# Editing a nanobody against an EthD domain-containing protein

A methionine in one of the target's strands meets the starting nanobody in two ways: it lies against a binder tryptophan, and their backbones share a hydrogen bond. A glutamate and a lysine flank this methionine, while the helical part of the site presents phenylalanines. The target is an EthD domain-containing protein from Coleophoma. Every structure and outcome here is computed, and none comes from measurement.

Target sequence: MGVQMVVTIWRKDGMSREEFIDYWTKIHAPKLMNSVPALKKYVTKYTQHPLKSVETTSSEEPDGVAVFTADSKEDLDMVFQSKEFFEHVAPDNENYVKEMKTIILSDDEMVTVYERDPK

Starting nanobody sequence: QVQLQESGGGLVQAGGSLRLSCAASGHTYSIQIMGWFRQAPGKEREFVGAIGLIIRSISYADSVKDRFTISRDNAKNTVYLEMNNLKPEDTAVYYCAARRLWSPKAGNEELYDYWGQGTQVTVSS

Here is the predicted structure of the unmutated complex.
Amino acid sequence: MGVQMVVTIWRKDGMSREEFIDYWTKIHAPKLMNSVPALKKYVTKYTQHPLKSVETTSSEEPDGVAVFTADSKEDLDMVFQSKEFFEHVAPDNENYVKEMKTIILSDDEMVTVYERDPK
Amino acid sequence: QVQLQESGGGLVQAGGSLRLSCAASGHTYSIQIMGWFRQAPGKEREFVGAIGLIIRSISYADSVKDRFTISRDNAKNTVYLEMNNLKPEDTAVYYCAARRLWSPKAGNEELYDYWGQGTQVTVSS
């Protein structure tokens, strides 16, 4: 009964990975949090996962992954299809993104292979 | 693995309107952007507009700005191109296209992974 929106991001040409991480975490994420009121209402968890440069020398490798957790696809749409996102957040992607790929994982389609009992 | 099918083309008088549809089928959850391109006889194919399916983004070519509107139907995996105040210069084959990756430059046709067969729009004076 839930979904995760997983966004894989490749940094803009001419931007170092360090510059990308700095912009993404210190400029972009706060803009998203402050500009889109729906986010705090419909997203239950938002994490950023910078991929450190130590393990990659290839520009084909991604530079970061963002994960948004919500109760449903419709709840994610309330955020990412919103007027506020379109007007204030989406244009900011041009400042740090070369490409990105978004997939949505649903618990309804999840196959659990192993899970340790919580204790 | 993704199929695109356009519909809604035809003959219309200048000043009129048409609505084109593009239905996507197959593994459509991999699609980030759907766009429209057009090709007039003897000309290179040109960008008309595009819409982001997962993360909202909408862009248009300058020549159609304010006359054309792109929208989507979430329930049917369908994107529309509503064309108003049509001019003879809008006569072309219109193609629907889709991309698996988002990028700022939606108009670069070489980055589109899937293409429809095209639908003819003819605007008579």
């Amino acid at each position: 009964m839930g979904v995760q929106m997983v966004v894989t991001i490749w940094r803009k040409d001419g931007m170092s990975r360090e510059e990308f991480i700095d912009y993404w975490t210190k400029i972009h994420a706060p803009k998203l949090m402050n500009s889109v009121p729906a986010l705090k209402k419909y997203v239950t968890k938002y994490t950023q996962h910078p991929l450190k440069s130590v393990e990659t020398t290839s520009s084909e490798e991604p530079d970061g992954v963002a994960v948004f957790t919500a109760d449903s696809k419709e709840d994610l749409d309330m955020v990412f299809q919103s007027k506020e996102f379109f007007e204030h957040v989406a244009p900011d992607n041009e400042n740090y993104v070369k490409e990105m790929k978004t997939i949505i994982l649903s618990d309804d389609e999840m196959v659990t292979v192993y899970e340790r009992d919580p204790k | 693995q993704v199929q695109l099918q356009e519909s809604g083309g035809g003959l219309v008088q200048a000043g009129g309107s048409l609505r084109l549809s593009c239905a996507a089928s197959g593994h459509t959850y991999s699609i980030q952007i759907m766009g429209w391109f057009r090709q007039a006889p003897g000309k290179e194919r040109e960008f008309v507009g595009a819409i982001g399916l997962i993360i909202r983004s909408i862009s248009y070519a300058d020549s159609v700005k304010d006359r054309f509107t792109i929208s989507r139907d979430n329930a049917k995996n369908t994107v529309y191109l509503e064309m108003n105040n049509l001019k003879p210069e809008d006569t072309a084959v219109y193609y629907c296209a889709a991309r698996r990756l988002w990028s700022p430059k939606a108009g670069n046709e070489e980055l589109y992974d899937y293409w429809g067969q095209g639908t003819q729009v003819t605007v008579s004076s």

Numbering is sequential along each chain and follows no antibody scheme. At the start, the binder's CDR2 loop covers the target's Phe80, Gln81, Phe85 and Phe86. CDR3 follows the target from Asn93 to Lys101, and CDR1 reaches its Lys101 and Thr102. Each candidate is compared with the parent sequence, meaning the best design so far. All edits are in the binder.

## Pro104Leu

Pro104Leu, in CDR3, is predicted to destabilize the complex. The proline rests against the target's Glu94, whereas the leucine candidate cannot be placed reliably on the target. Proline restricts backbone rotation, so it may hold the loop in a shape that suits the site. The edit is dropped.

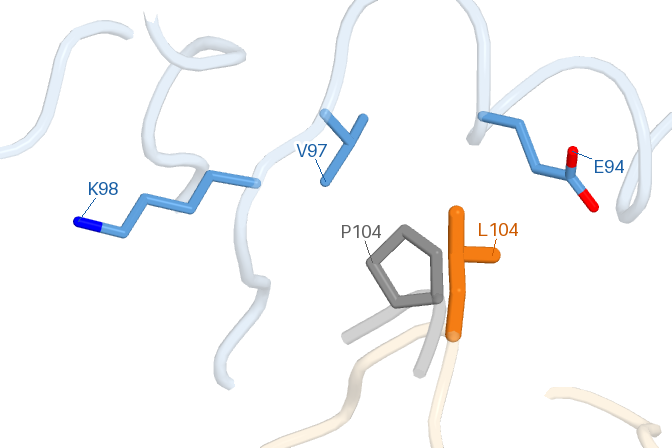
Pro104Leu, with the old side chain in gray, the new one in orange and the target's Glu94, Val97 and Lys98 in blue. These views use one predicted model apiece and draw its polar contacts as dashes; the description keeps to bonds found in a majority of the models.

## Tyr29Ser

Tyr29Ser, in CDR1, ranks better than the parent sequence. Neither tyrosine nor serine keeps a consistent contact with the target, so the contacts do not explain the gain. Ser29 is carried forward.

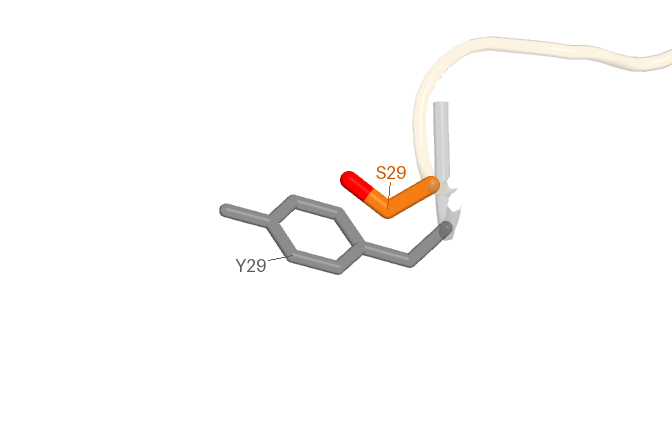
Tyr29Ser, with no target residue near enough to be drawn.

## Arg100Tyr

With Arg100Tyr, the modelled interaction gets weaker. This CDR3 position only grazes the target's Lys101 with either side chain. Elsewhere, binder Ile55 gains contact with the target's Met100, but binder Leu101 loses its packing against the target's Glu99. The cost may therefore be indirect, arising from how the loop sits. Arg100 stays.

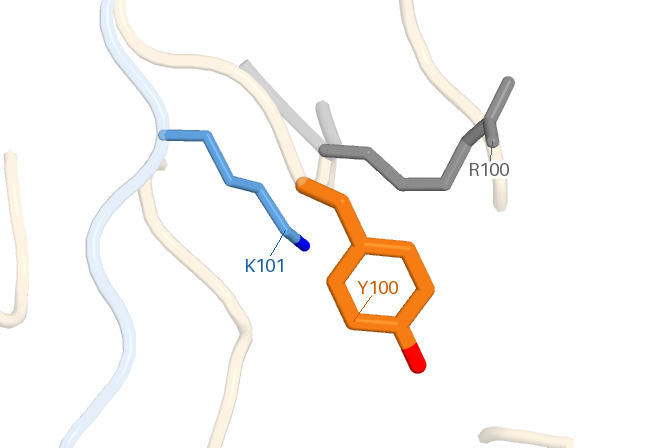
Arg100Tyr beside the target's Lys101.

## Gln32Glu/Ile54Val

Gln32Glu/Ile54Val is predicted to stabilize the complex. In CDR1, Gln32 lies against the target's Thr102 and hydrogen-bonds to its backbone. Glu32 keeps that bond, adds one to the threonine side chain and packs against the target's Lys101, a natural partner for a negative charge. The backbones of binder Ser30 and Arg100 also gain hydrogen bonds to that lysine.

In CDR2, the smaller Val54 does what isoleucine did, touching the target's Thr102 and bonding through its backbone to the target's Gln81. The visible changes cluster around Glu32, but neither edit is tested alone. Both enter the parent sequence.

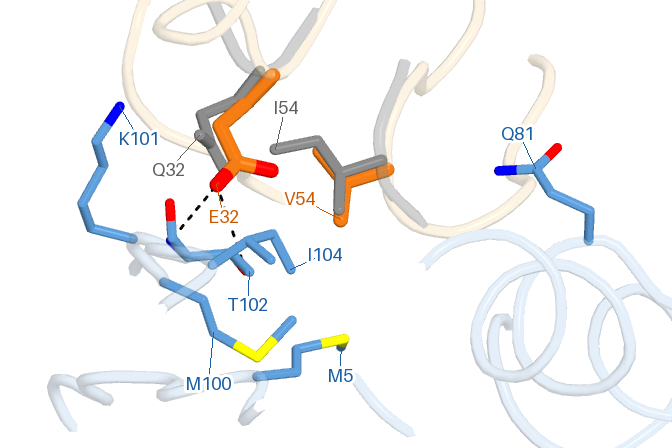
Gln32Glu/Ile54Val among the target's Met5, Gln81, Met100, Lys101, Thr102 and Ile104.

## Ser30Asp/Ser103Arg

Ser30Asp/Ser103Arg ranks far worse. In CDR1, Asp30 preserves the serine's backbone bond to the target's Lys101. In CDR3, Ser103 hydrogen-bonds to the backbone of the target's Lys98, while Arg103 instead lies against the target's Glu99 and forms a salt bridge with it.

Binder Arg99 meanwhile loses its own bridge to that glutamate, which suggests that a new ion pair can simply displace an existing one. The loss cannot be assigned to either edit alone, and both are discarded.

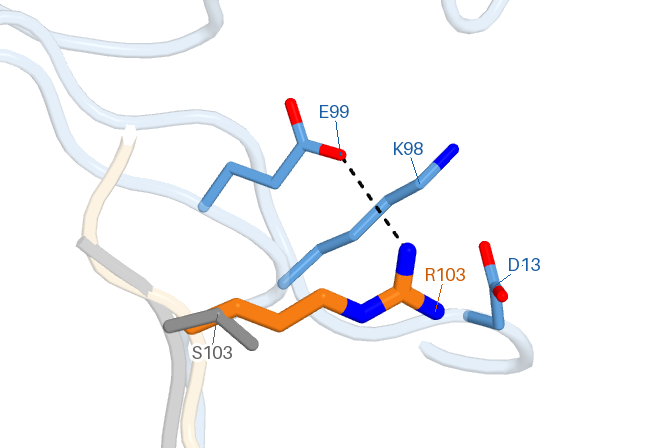
Ser103Arg with the target's Asp13, Lys98 and Glu99.

## Glu32Gln/Arg56Asp

Glu32Gln/Arg56Asp is predicted to be severely damaging. The model finds no dependable binding arrangement, so new contacts cannot be read. The first edit removes the charge beside the target's Lys101. The second replaces a CDR2 arginine that lies along the target's Gln81 and Phe86 and pairs backbones with its Phe80.

A short, charged aspartate plausibly covers an aromatic surface poorly, although this candidate does not separate the two effects. Neither edit is kept.

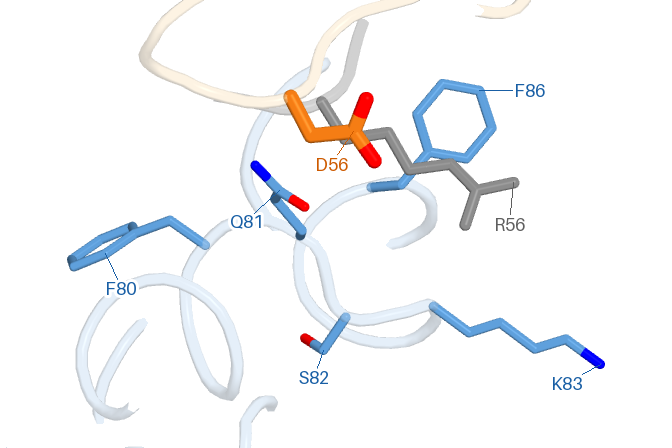
Arg56Asp with the target's Phe80, Gln81, Ser82, Lys83 and Phe86.

## Gly52Ala

Gly52Ala makes the modelled interaction much weaker. This CDR2 glycine has only marginal contact with the target's Gln81, yet adding a methyl group leaves the binder without a convincing placement. The loop may need a backbone shape that glycine allows, or may lack room for a side chain. Gly52 remains.

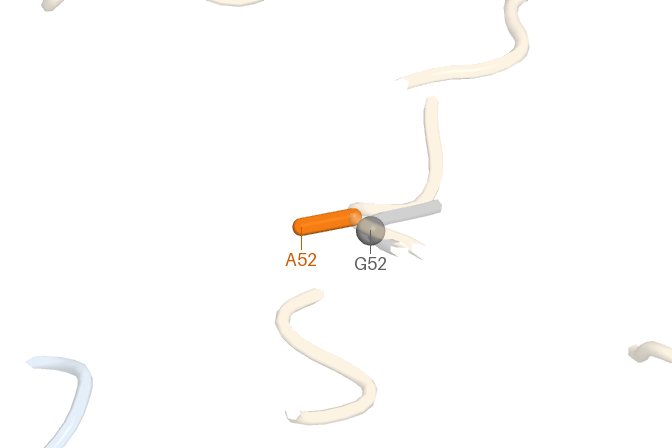
Gly52Ala laid onto the parent sequence's pose, with no target residue close enough to show.

## Leu53Tyr

Leu53Tyr is predicted to be tolerated, ranking about level with the parent sequence. Leu53, in CDR2, bonds to the target's Gln81 through its backbone, while tyrosine only brushes that residue. The larger ring finds no new packing, and the edit is not adopted.

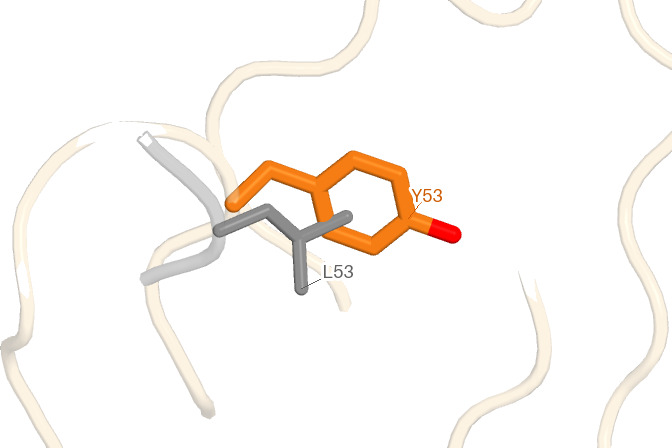
Leu53Tyr, with no target residue within drawing range.

## Glu32Tyr

Glu32Tyr is predicted to destabilize the complex greatly. Glutamate fits against the target's Lys101 and bonds to both backbone and side chain of its Thr102. With tyrosine, the binding geometry becomes uncertain. Both glutamine and glutamate have supported a modelled complex, so the likely difficulty is a bulky ring where a slimmer polar group fits. Glu32 is retained.

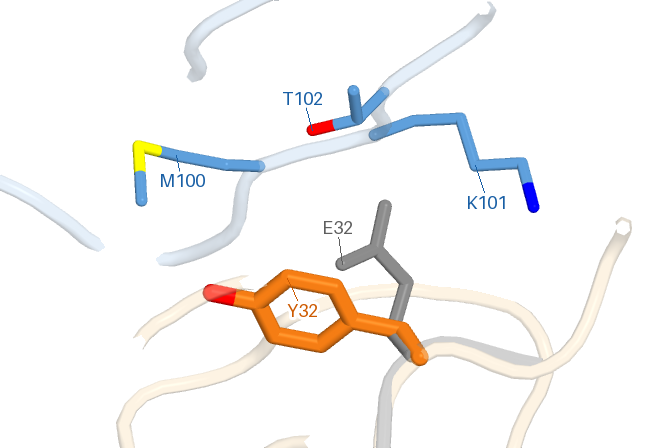
Glu32Tyr laid onto the parent sequence's pose, beside the target's Met100, Lys101 and Thr102.

## Arg56Phe

Arg56Phe leaves the ranking essentially unchanged. Phenylalanine reproduces the arginine's backbone bond to the target's Phe80 and its packing against Gln81 and Phe86. Positive charge thus seems dispensable here. A long chain or a ring can apparently supply the surface, which also fits the poor result of the candidate containing Asp56. The parent sequence keeps arginine.

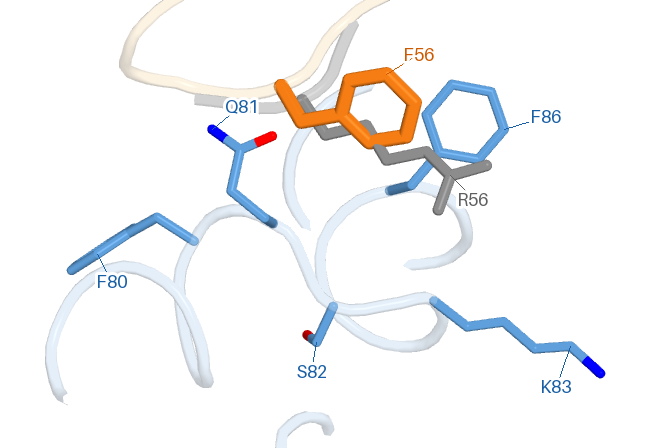
Arg56Phe with the target's Phe80, Gln81, Ser82, Lys83 and Phe86.

## Leu111Lys

Leu111Lys is predicted to be advantageous. The CDR3 leucine scarcely reaches the target's Glu99, whereas the longer, positively charged lysine forms a salt bridge with it. Unlike in the Arg103 candidate, binder Arg99 keeps its bridge, so the gain probably comes from adding an ion pair without sacrificing another. Lys111 joins the parent sequence.

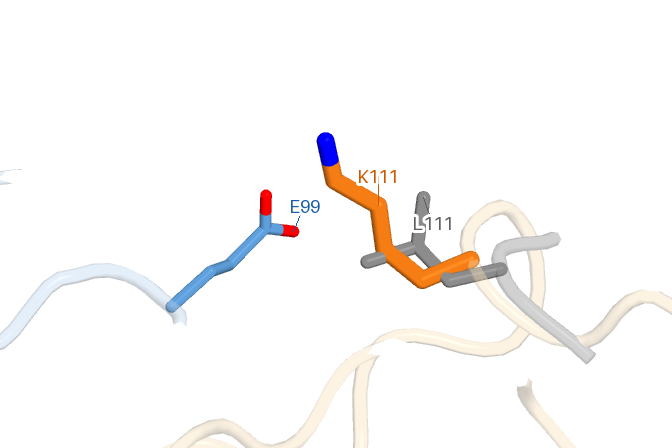
Leu111Lys beside the target's Glu99.

## Ser103Glu

Ser103Glu makes the candidate less likely to bind, by the model. The serine's bond to the backbone of the target's Lys98 disappears, and the new carboxylate sits near the like charge of the target's Glu99. Binder Leu101 also loses contact with Glu99, though binder Arg72 gains a hydrogen bond to the target's Gln81.

Repulsion probably contributes. However, candidates with either charge at position 103 rank worse, so the small serine and its bond may matter in their own right. Ser103 stays.

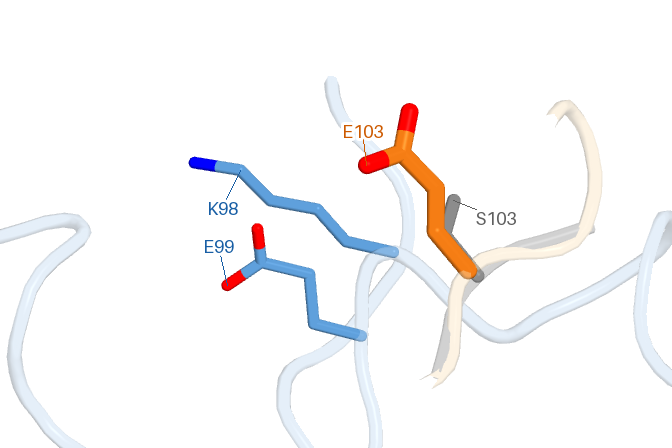
Ser103Glu with the target's Lys98 and Glu99.

## Ser57Asp

Ser57Asp, in CDR2, ranks worse. Both residues make only glancing contact with the target's Phe86, and the differences appear farther away. Binder Val54 gains contact with the target's Met5, but CDR3 loses the Arg99 salt bridge and the Ser103 hydrogen bond, and binder Arg100 approaches the like-charged target Lys101. This pattern suggests a shift in how the whole binder sits. The edit is rejected.

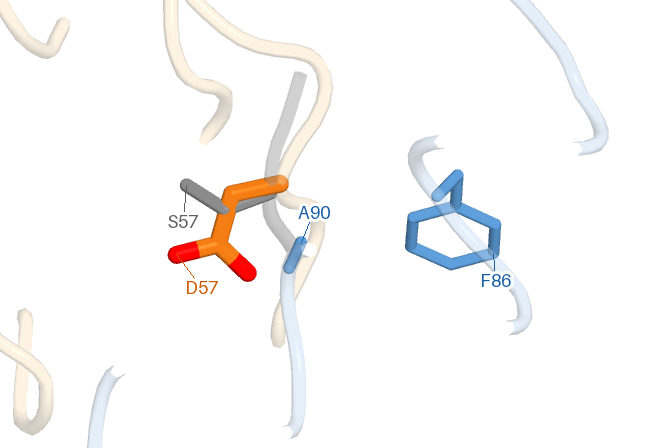
Ser57Asp near the target's Phe86 and Ala90.

## Leu53Arg

With Leu53Arg, the modelled interaction is about as strong as before. Arginine keeps the backbone hydrogen bond to the target's Gln81. Since aliphatic, aromatic and charged residues all rank alike, this side chain appears to contribute little. Leucine is left in place.

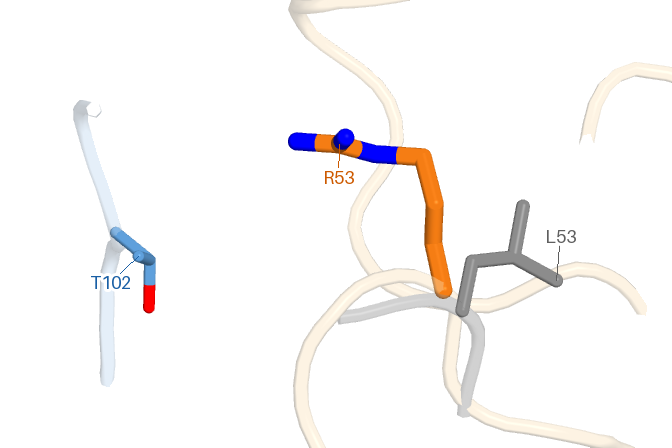
Leu53Arg near the target's Thr102.

## Ala106Met

Ala106Met, in CDR3, makes the candidate more likely to bind, by the model. Neither residue has a lasting contact with the target, which leaves the improvement unexplained. Met106 is kept.

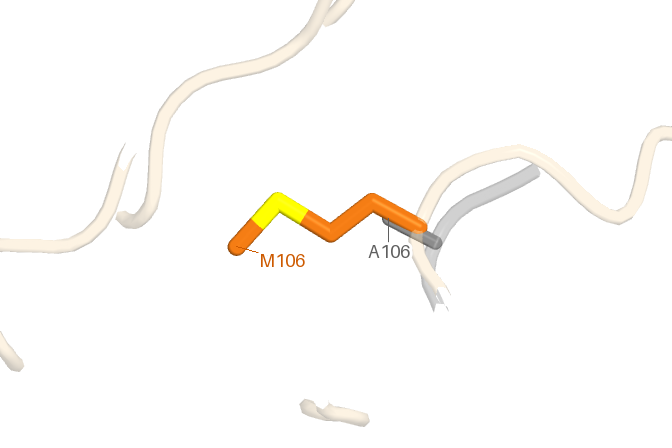
Ala106Met, with no target residue near enough to appear.

## Tyr29Ser/Gln32Glu/Ile54Val/Ala106Met/Leu111Lys

The best design combines these five edits. It ranks far better than the starting nanobody, and its interface is predicted with confidence.

Final sequence: QVQLQESGGGLVQAGGSLRLSCAASGHTSSIEIMGWFRQAPGKEREFVGAIGLVIRSISYADSVKDRFTISRDNAKNTVYLEMNNLKPEDTAVYYCAARRLWSPKMGNEEKYDYWGQGTQVTVSS

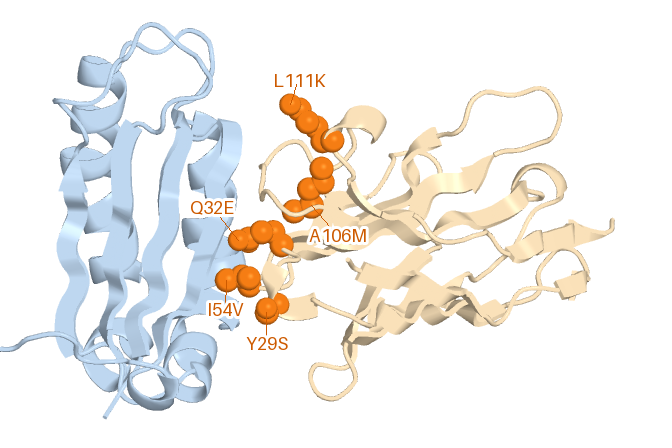
The whole final complex, with the target in pale blue, the binder in pale orange and side chains that differ from the start as orange spheres.

Along the target's strand, the predictions favor complementary charges in particular places. Binder Glu32 meets the target's Lys101 and Thr102, while binder Arg99 and Lys111 pair with its Glu99. CDR3 does best with a small hydrogen-bonding serine at 103 and proline at 104. Binder Leu101 and Trp102 supply hydrophobic packing, the tryptophan against the target's Met100, although neither is tested by an edit.

On the helical side, the favored design makes backbone hydrogen bonds from binder positions 53, 54 and 56. It covers the target's phenylalanines with the unedited Ile55 and Ile58 and with a large side chain at 56, where arginine and phenylalanine serve alike. Position 53 is permissive, and Ser29 and Met106 are favored for reasons the contacts do not reveal.

The predictions argue against a side chain at binder position 52, tyrosine at 32 or 100, and aspartate at 57 or possibly 56. They also disfavor long charged residues at 103, most clearly a glutamate facing the target's own Glu99.